The target is the UBC core domain of the Drosophila melanogaster ubiquitin-conjugating enzyme E2-24 kDa. The site covers the exposed face of its beta sheet, the neighboring loops and parts of the flanking helices.

Target sequence: TSAKRIQKELAEITLDPPPNCSAGPKGDNLYEWVSTILGPPGSVYEGGVFFLDIHFSPEYPFKPPKVTFRTRIYHCNINSQGVICLDILKDNWSPALTISKVLLSICSLLTDCNPADPLVGSIATQYLQNREEHDRIARLWTKRYAT

The 94-residue minibinder meets this site with two helices and the long loop between them. Its starting sequence is: PSAEERILLAFIQIMERFERRFARIAAGLEDDDDEDEELVGGLPPEEDKGVSDTKADIYETFPVFAGLAEAYIRRYPEIPAARELAALIRRIRQ

Structure prediction before any mutation:
Amino acid sequence: TSAKRIQKELAEITLDPPPNCSAGPKGDNLYEWVSTILGPPGSVYEGGVFFLDIHFSPEYPFKPPKVTFRTRIYHCNINSQGVICLDILKDNWSPALTISKVLLSICSLLTDCNPADPLVGSIATQYLQNREEHDRIARLWTKRYAT
Amino acid sequence: PSAEERILLAFIQIMERFERRFARIAAGLEDDDDEDEELVGGLPPEEDKGVSDTKADIYETFPVFAGLAEAYIRRYPEIPAARELAALIRRIRQ
């Protein structure tokens, strides 16, 4: 069932955490987790620590978890409410995926954004047309909100 | 450093940030941290106002992430960073 699957994933992620990520239950509710992601080295997020919230529905793993950023971040695929535009969190979810693989995919999205399918069009346009200014603002937001 | 040590060191940095923020609050300095939000960034108005309440929610956020940090301390108690992290959390809590 969903609870057994989530407990298995908790044991695995605690004993063998993915690089630069941590995750675990927020409190007594197994279906509500928190996570930390370190900004990928070499990215404009380097040096930042980003907090995320994770919610598992009772249909997990047949429905994706809801994963949102708690920490503000300047990214064309992540909006001011922390919503993440990533297809494995919606149409390309598979029960074979795990929260560890979701967290690794989010790290990859921080390393390489997807401006062709943006959530924040103004940031995507800036990324494509004025990369230097995009990176300057992203680093400022990282220093301001994630350090 | 090992992956386990890097995680513990990252939590030390996180907890040091909480310590600095609590110190600023105690000194009455917290309310002027919004300068960088006024940078021209082109975000849509009000409908996208942030749900990130980390600055306003520090008293609710700290216990959650201190608890997560303590799970990693219990997992790796022999790494010196774990002792340092535990001491830091105790210091912040008093």

None of these binders has been made or assayed, so every structure and binding effect here is a prediction. Each design is compared with the baseline, meaning the best variant up to that point.

K55Y ranks about level with the starting baseline and is not kept. Neither lysine nor tyrosine at this position in the binder's second helix holds a steady contact with the target. The pose shifts and some backbone hydrogen bonds appear elsewhere, with no net benefit.

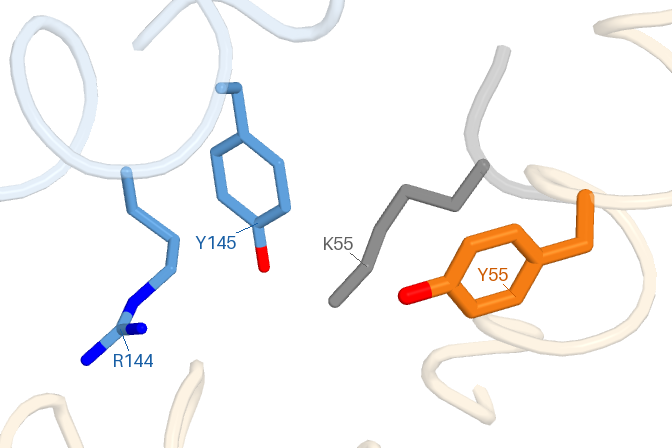
K55Y is shown near target R144 and Y145, with the old side chain gray, the new one orange and target residues blue. In every panel, a dashed line is a polar contact in that particular model; the text counts only contacts that most of the models share.

G41V, E47Q and K55E together are predicted to be neutral, so the baseline stands. In the binder's loop, G41 makes a backbone hydrogen bond to target Y74, whereas valine only grazes target R136, I137 and L140. Binder position 47 loses a faint contact with target Q81, and position 55 remains unengaged. The pose is different, which makes the individual swaps hard to read.

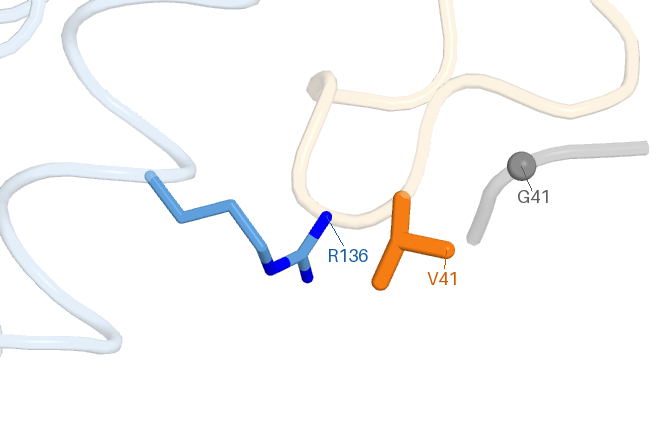
G41V is shown beside target R136, with the old binder laid onto the new pose.

Combining D36E, S52W and V64E leaves the rank essentially unchanged, and none is retained. Binder E36 gains a salt bridge to target R72, and E64 gains one to target R70 while preserving valine's contacts with K26 and V34. However, binder S52 rests against target R72, and the tryptophan replacing it merely brushes Y145. Gains and losses may cancel in the shifted pose.

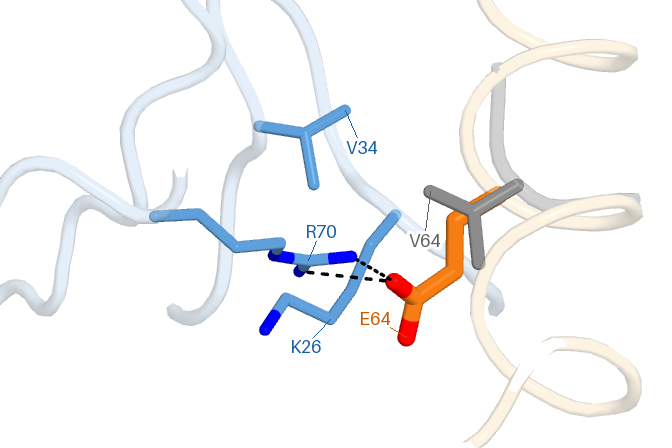
V64E is shown with target K26, V34 and R70.

F65M is predicted to stabilize the complex and becomes the baseline. From the binder's second helix, phenylalanine lies against target V34, T36, F51 and R70, while methionine follows a single strand along V34, S35 and T36. A flexible, unbranched hydrophobic chain may fit this sheet surface more easily than a rigid ring. The pose also shifts, bringing binder Q13 onto target L38 and taking binder I14 off V49 and F51.

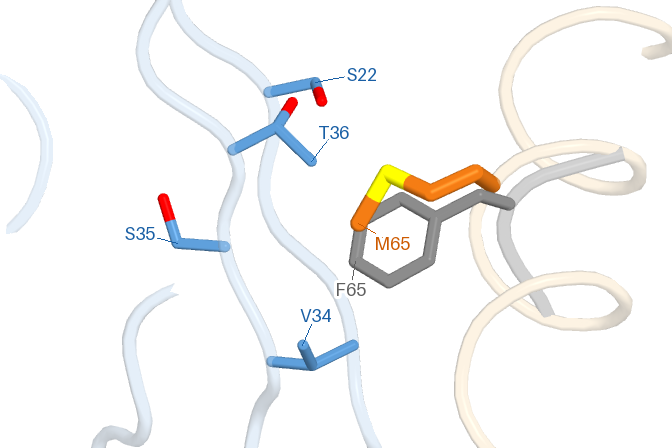
F65M is shown with target S22, V34, S35 and T36, the old binder overlaid on the new pose.

F18W ranks far lower and is dropped. F18, in the binder's first helix, sits against target F51, but with tryptophan there is no reliable placement of the binder to inspect. A reasonable inference is that the larger double ring does not fit where phenylalanine does, even though both are aromatic.

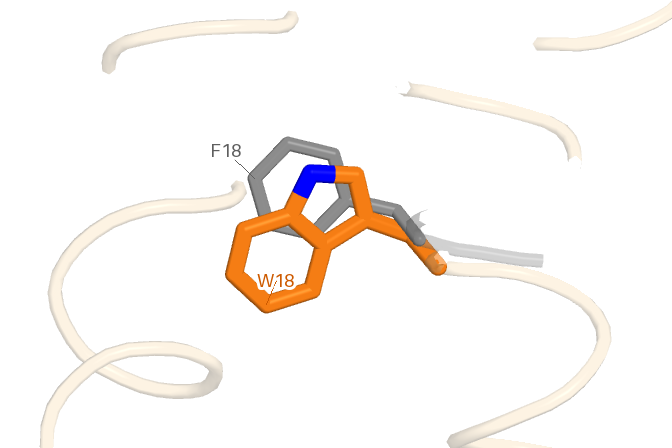
F18W is shown with the old binder superimposed on the new pose.

With R17T, the design is predicted to bind more tightly, and it takes over as the baseline. Arginine reaches from the first helix to target V49, A146 and T147 and hydrogen bonds to the A146 backbone. Threonine keeps only V49, so the local contacts do not explain the gain. Adjustments elsewhere may contribute, including a new backbone hydrogen bond from binder D57 to target R70.

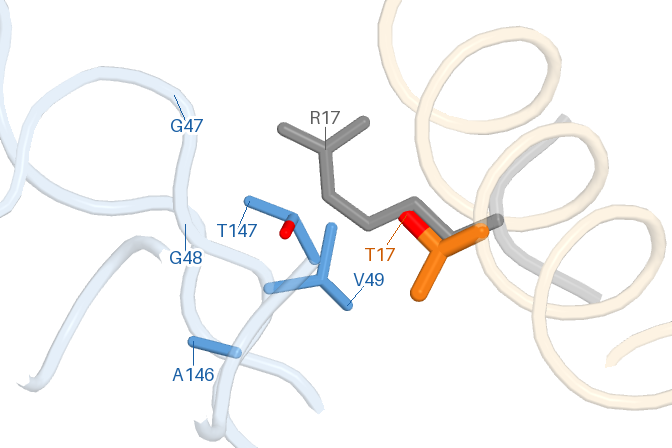
R17T is shown with target V49, A146 and T147.

Y72L is predicted to be harmless but no improvement, so tyrosine stays. On the second helix, it leans on target P17 and hydrogen bonds to the T14 backbone, while leucine makes no lasting contact. The pose shifts, and new binder loop contacts with target L140, W141 and R144 may compensate.

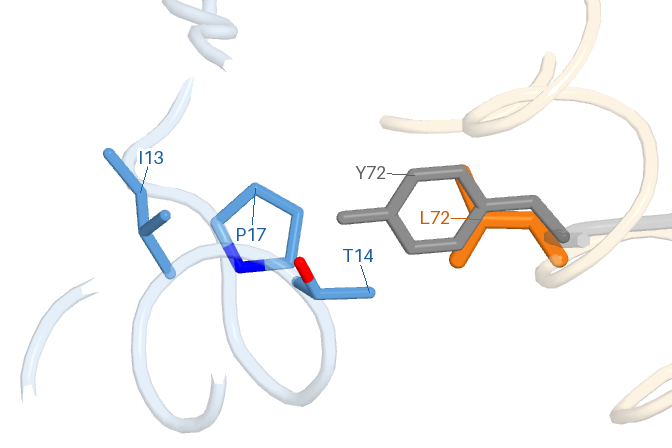
Y72L is shown near target I13, T14 and P17.

The combination of R20S, V40Q and K49T is computed to be unfavorable and is discarded. Binder position 20 loses a marginal contact with target T147. Two previously idle loop positions engage: Q40 makes a backbone hydrogen bond to target R136, and T49 meets target S80 and Q81, bonding to the S80 backbone. Losing the bond between binder D57 and target R70 could matter, but no single swap can be blamed.

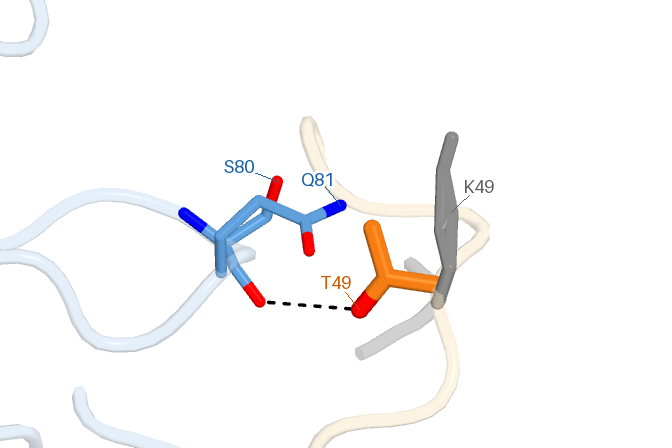
K49T is shown with target S80 and Q81.

D57E makes no appreciable difference to the rank and is left out. Either acid on the second helix lies against target R70 and hydrogen bonds to it through the binder's backbone, an interaction that an extra side-chain methylene would hardly be expected to improve.

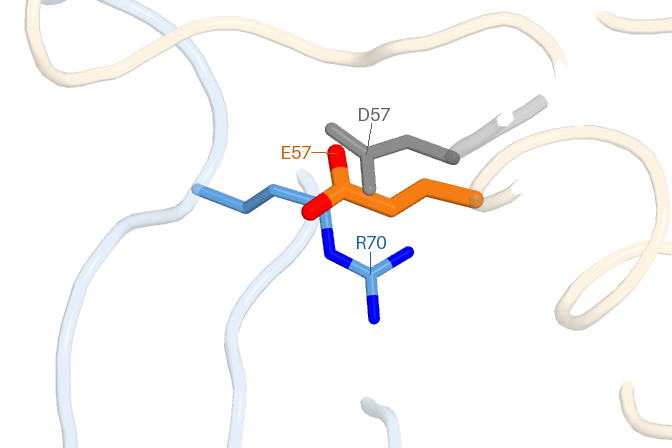
D57E is shown beside target R70.

G42W is predicted to be harmful, though with some doubt, and glycine remains. This loop glycine has no stable contact in the baseline, while tryptophan reaches target Y74, Q126, I137 and W141. Meanwhile, binder L43 loses target Y74, and binder Q13 loses target G47 and V49. The bulky ring may gain its place at the expense of other contacts, or the loop may need glycine's flexibility.

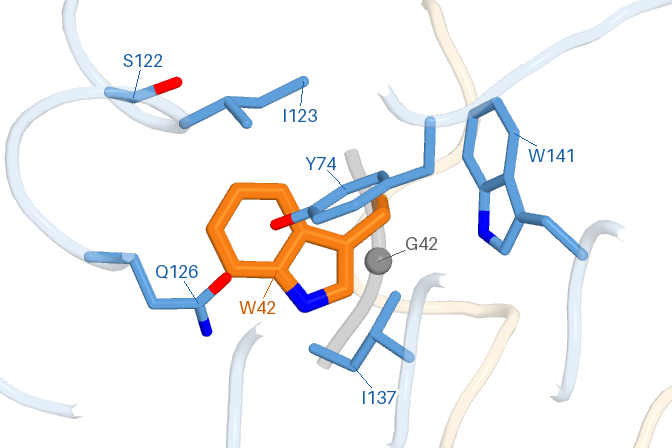
G42W is shown among target Y74, Q126, I137 and W141.

The design carrying I7K, T17H and D48R ranks higher, and all three swaps enter the baseline. In the first helix, K7 keeps isoleucine's contact with target P17, adds P19, and hydrogen bonds to S22 and the backbones of P18 and C21. Binder H17 extends beyond threonine's contact with target V49 to reach F51 and T147. In the loop, R48 exchanges a glancing contact with target S80 for a backbone hydrogen bond to R72. An amine suits exposed carbonyls, and a flat ring suits a hydrophobic patch, but the credit cannot be divided among these swaps.

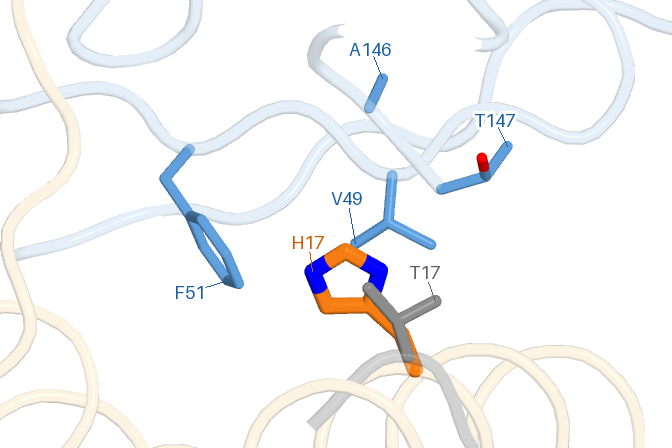
T17H is shown with target V49, F51, A146 and T147.

D31P is computed to be neutral and is not adopted. Aspartate at this loop position only skims target R144, whereas proline settles against it. Proline also restricts the backbone, but neither feature brings a clear benefit here.

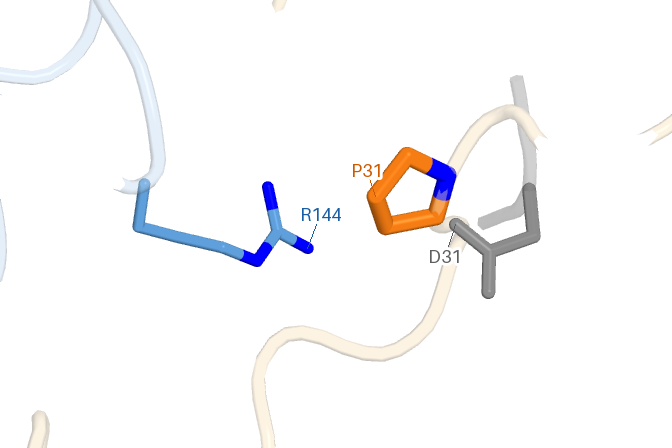
D31P is shown next to target R144.

L39E ranks alongside the baseline, which keeps its leucine. That loop residue covers target L140, W141, R144 and Y145 and makes a backbone hydrogen bond to W141. Glutamate retains L140 and forms a salt bridge with target R136, but also approaches the like charge of E133. Binder D34 and E35 pick up interactions with target R144, R72 and Y145, perhaps making up for the lost hydrophobic contact.

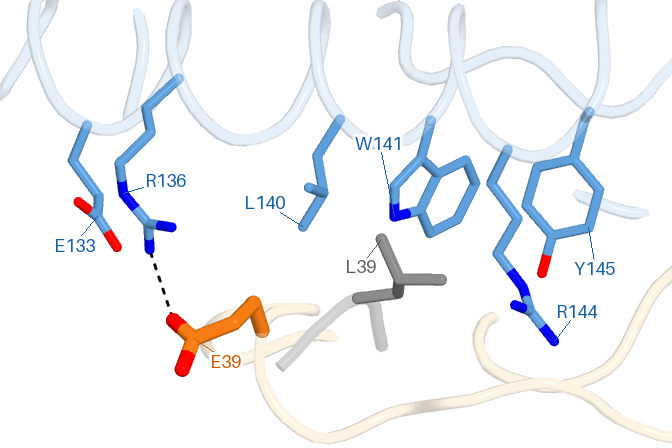
L39E is shown with target E133, R136, L140, W141, R144 and Y145.

V51R is predicted to bind about as tightly as the baseline and is set aside. The loop valine touches target R70, R72 and Q81. Arginine forms a salt bridge with the target's D53 but lies close to the positive R70, so attraction and repulsion may offset each other. Both residues keep a backbone-to-backbone hydrogen bond with target S80.

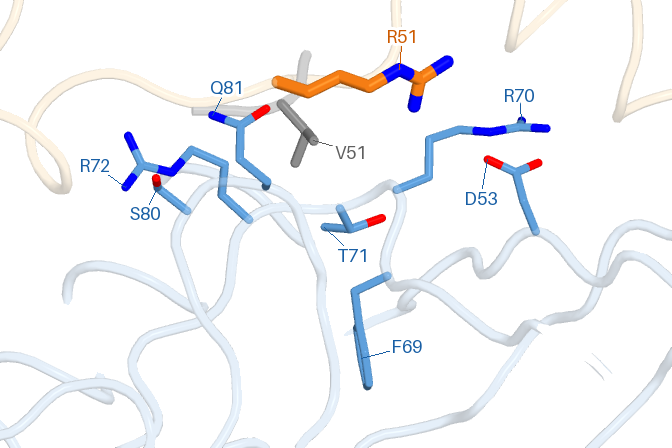
V51R is shown with target D53, R70, R72, S80 and Q81.

D53V, in the binder's loop, is predicted to be slightly helpful and is carried forward. Aspartate forms a salt bridge with target R70, while valine nestles against F51, R70 and T71. Binder D57 now supplies a salt bridge to R70, although binder T61 loses its hydrogen bond there. The small gain may come from covering more nonpolar surface while the arginine still has an acidic partner.

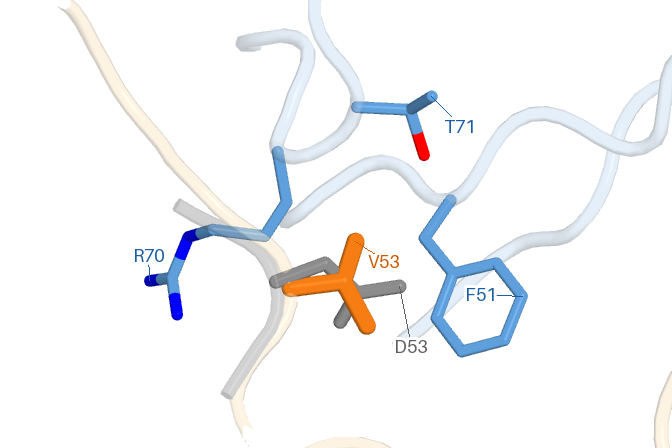
D53V is shown with target F51, R70 and T71.

H17Y leaves the predicted stability about where it is, so histidine stays. Both rings contact target V49, F51 and T147, and tyrosine adds A146. This first-helix position appears to have room for either ring without rewarding the larger one.

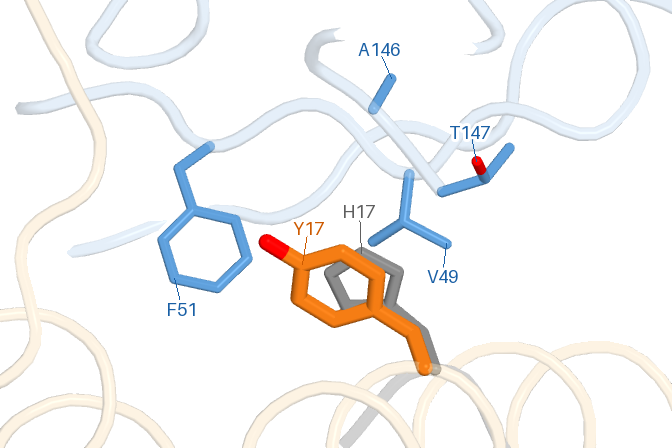
H17Y is shown with target V49, F51, A146 and T147.

For L39D, the computed effect is neutral and the baseline holds. Of leucine's contacts with target L140, W141, R144 and Y145, the short aspartate preserves only L140. As with glutamate, interactions form elsewhere, here including a salt bridge from binder D34 to target R144. The loop seems to have alternative ways to meet this helix.

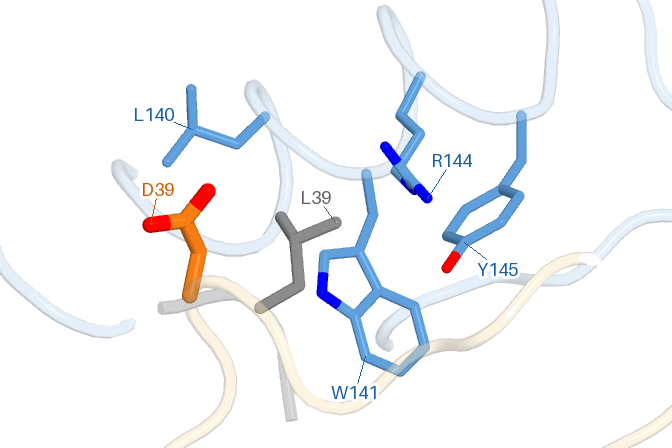
L39D is shown with target L140, W141, R144 and Y145.

R75L ranks about the same as the baseline and is not taken up. From the second helix, arginine both touches target L15 and hydrogen bonds to its backbone. Leucine keeps the touch but cannot make the bond, suggesting that the bond is either minor or offset by new contacts around target R144 and Y145.

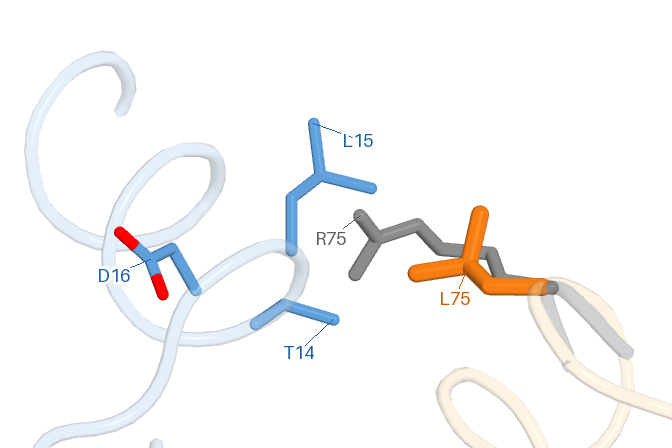
R75L is shown near target T14, L15 and D16.

D57E, now on the baseline containing V53, is again predicted to be neutral, and aspartate is retained. Both acids form a salt bridge with target R70. The longer glutamate also comes near the target's negatively charged D53, so its extra reach offers no evident advantage.

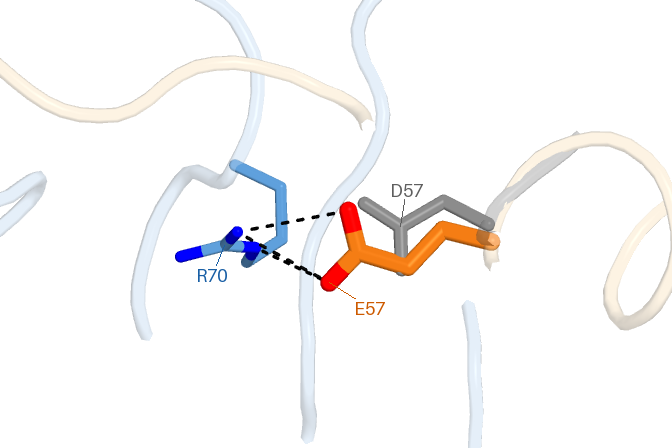
D57E is shown with target R70.

The best design overall ranks far higher than the start and differs from it by I7K, R17H, D48R, D53V and F65M. Its sequence is: PSAEERKLLAFIQIMEHFERRFARIAAGLEDDDDEDEELVGGLPPEERKGVSVTKADIYETFPVMAGLAEAYIRRYPEIPAARELAALIRRIRQ

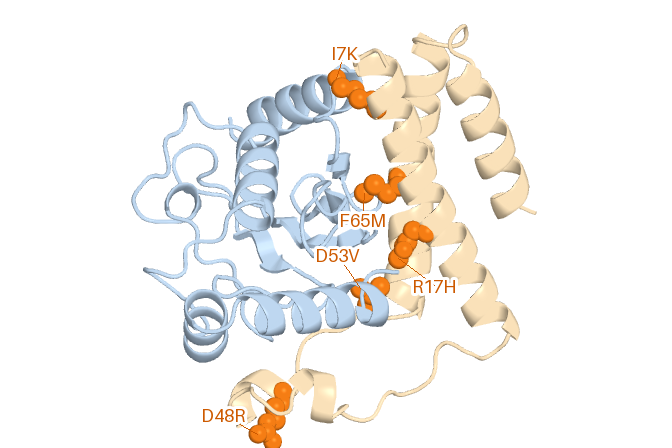
The whole final complex is shown with the target pale blue, the binder pale orange and the side chains that differ from the start as orange spheres.

The predictions favor a binder that covers the target's sheet with moderately sized, mostly nonpolar side chains. In the confidently modelled final interface, binder H17, F18, V53 and T61 gather around target F51, while binder V64, M65 and L68 cover the strands bearing S22 and V34. Single swaps support flexible methionine over phenylalanine at 65, phenylalanine over tryptophan at 18 and, slightly, valine over aspartate at 53. At 17, threonine ranks above arginine, and histidine and tyrosine are comparable.

Around that center, the favored design pairs binder K7 with target D16 and the neighboring backbone, and places binder acids D57, E38 and D33 against target R70, R136 and R144, respectively. Its loop also makes backbone hydrogen bonds to target R72 and S80. Binder K7, H17 and R48 are supported only as a group. Binder L39 and L43 cover target W141, though position 39 tolerates either acid.

The main things to avoid are tryptophan at binder position 18, probably tryptophan at 42, and the R20S, V40Q and K49T combination. Extra loop contacts and salt bridges often leave the rank unchanged, so judge each by what it displaces and which like charges lie nearby.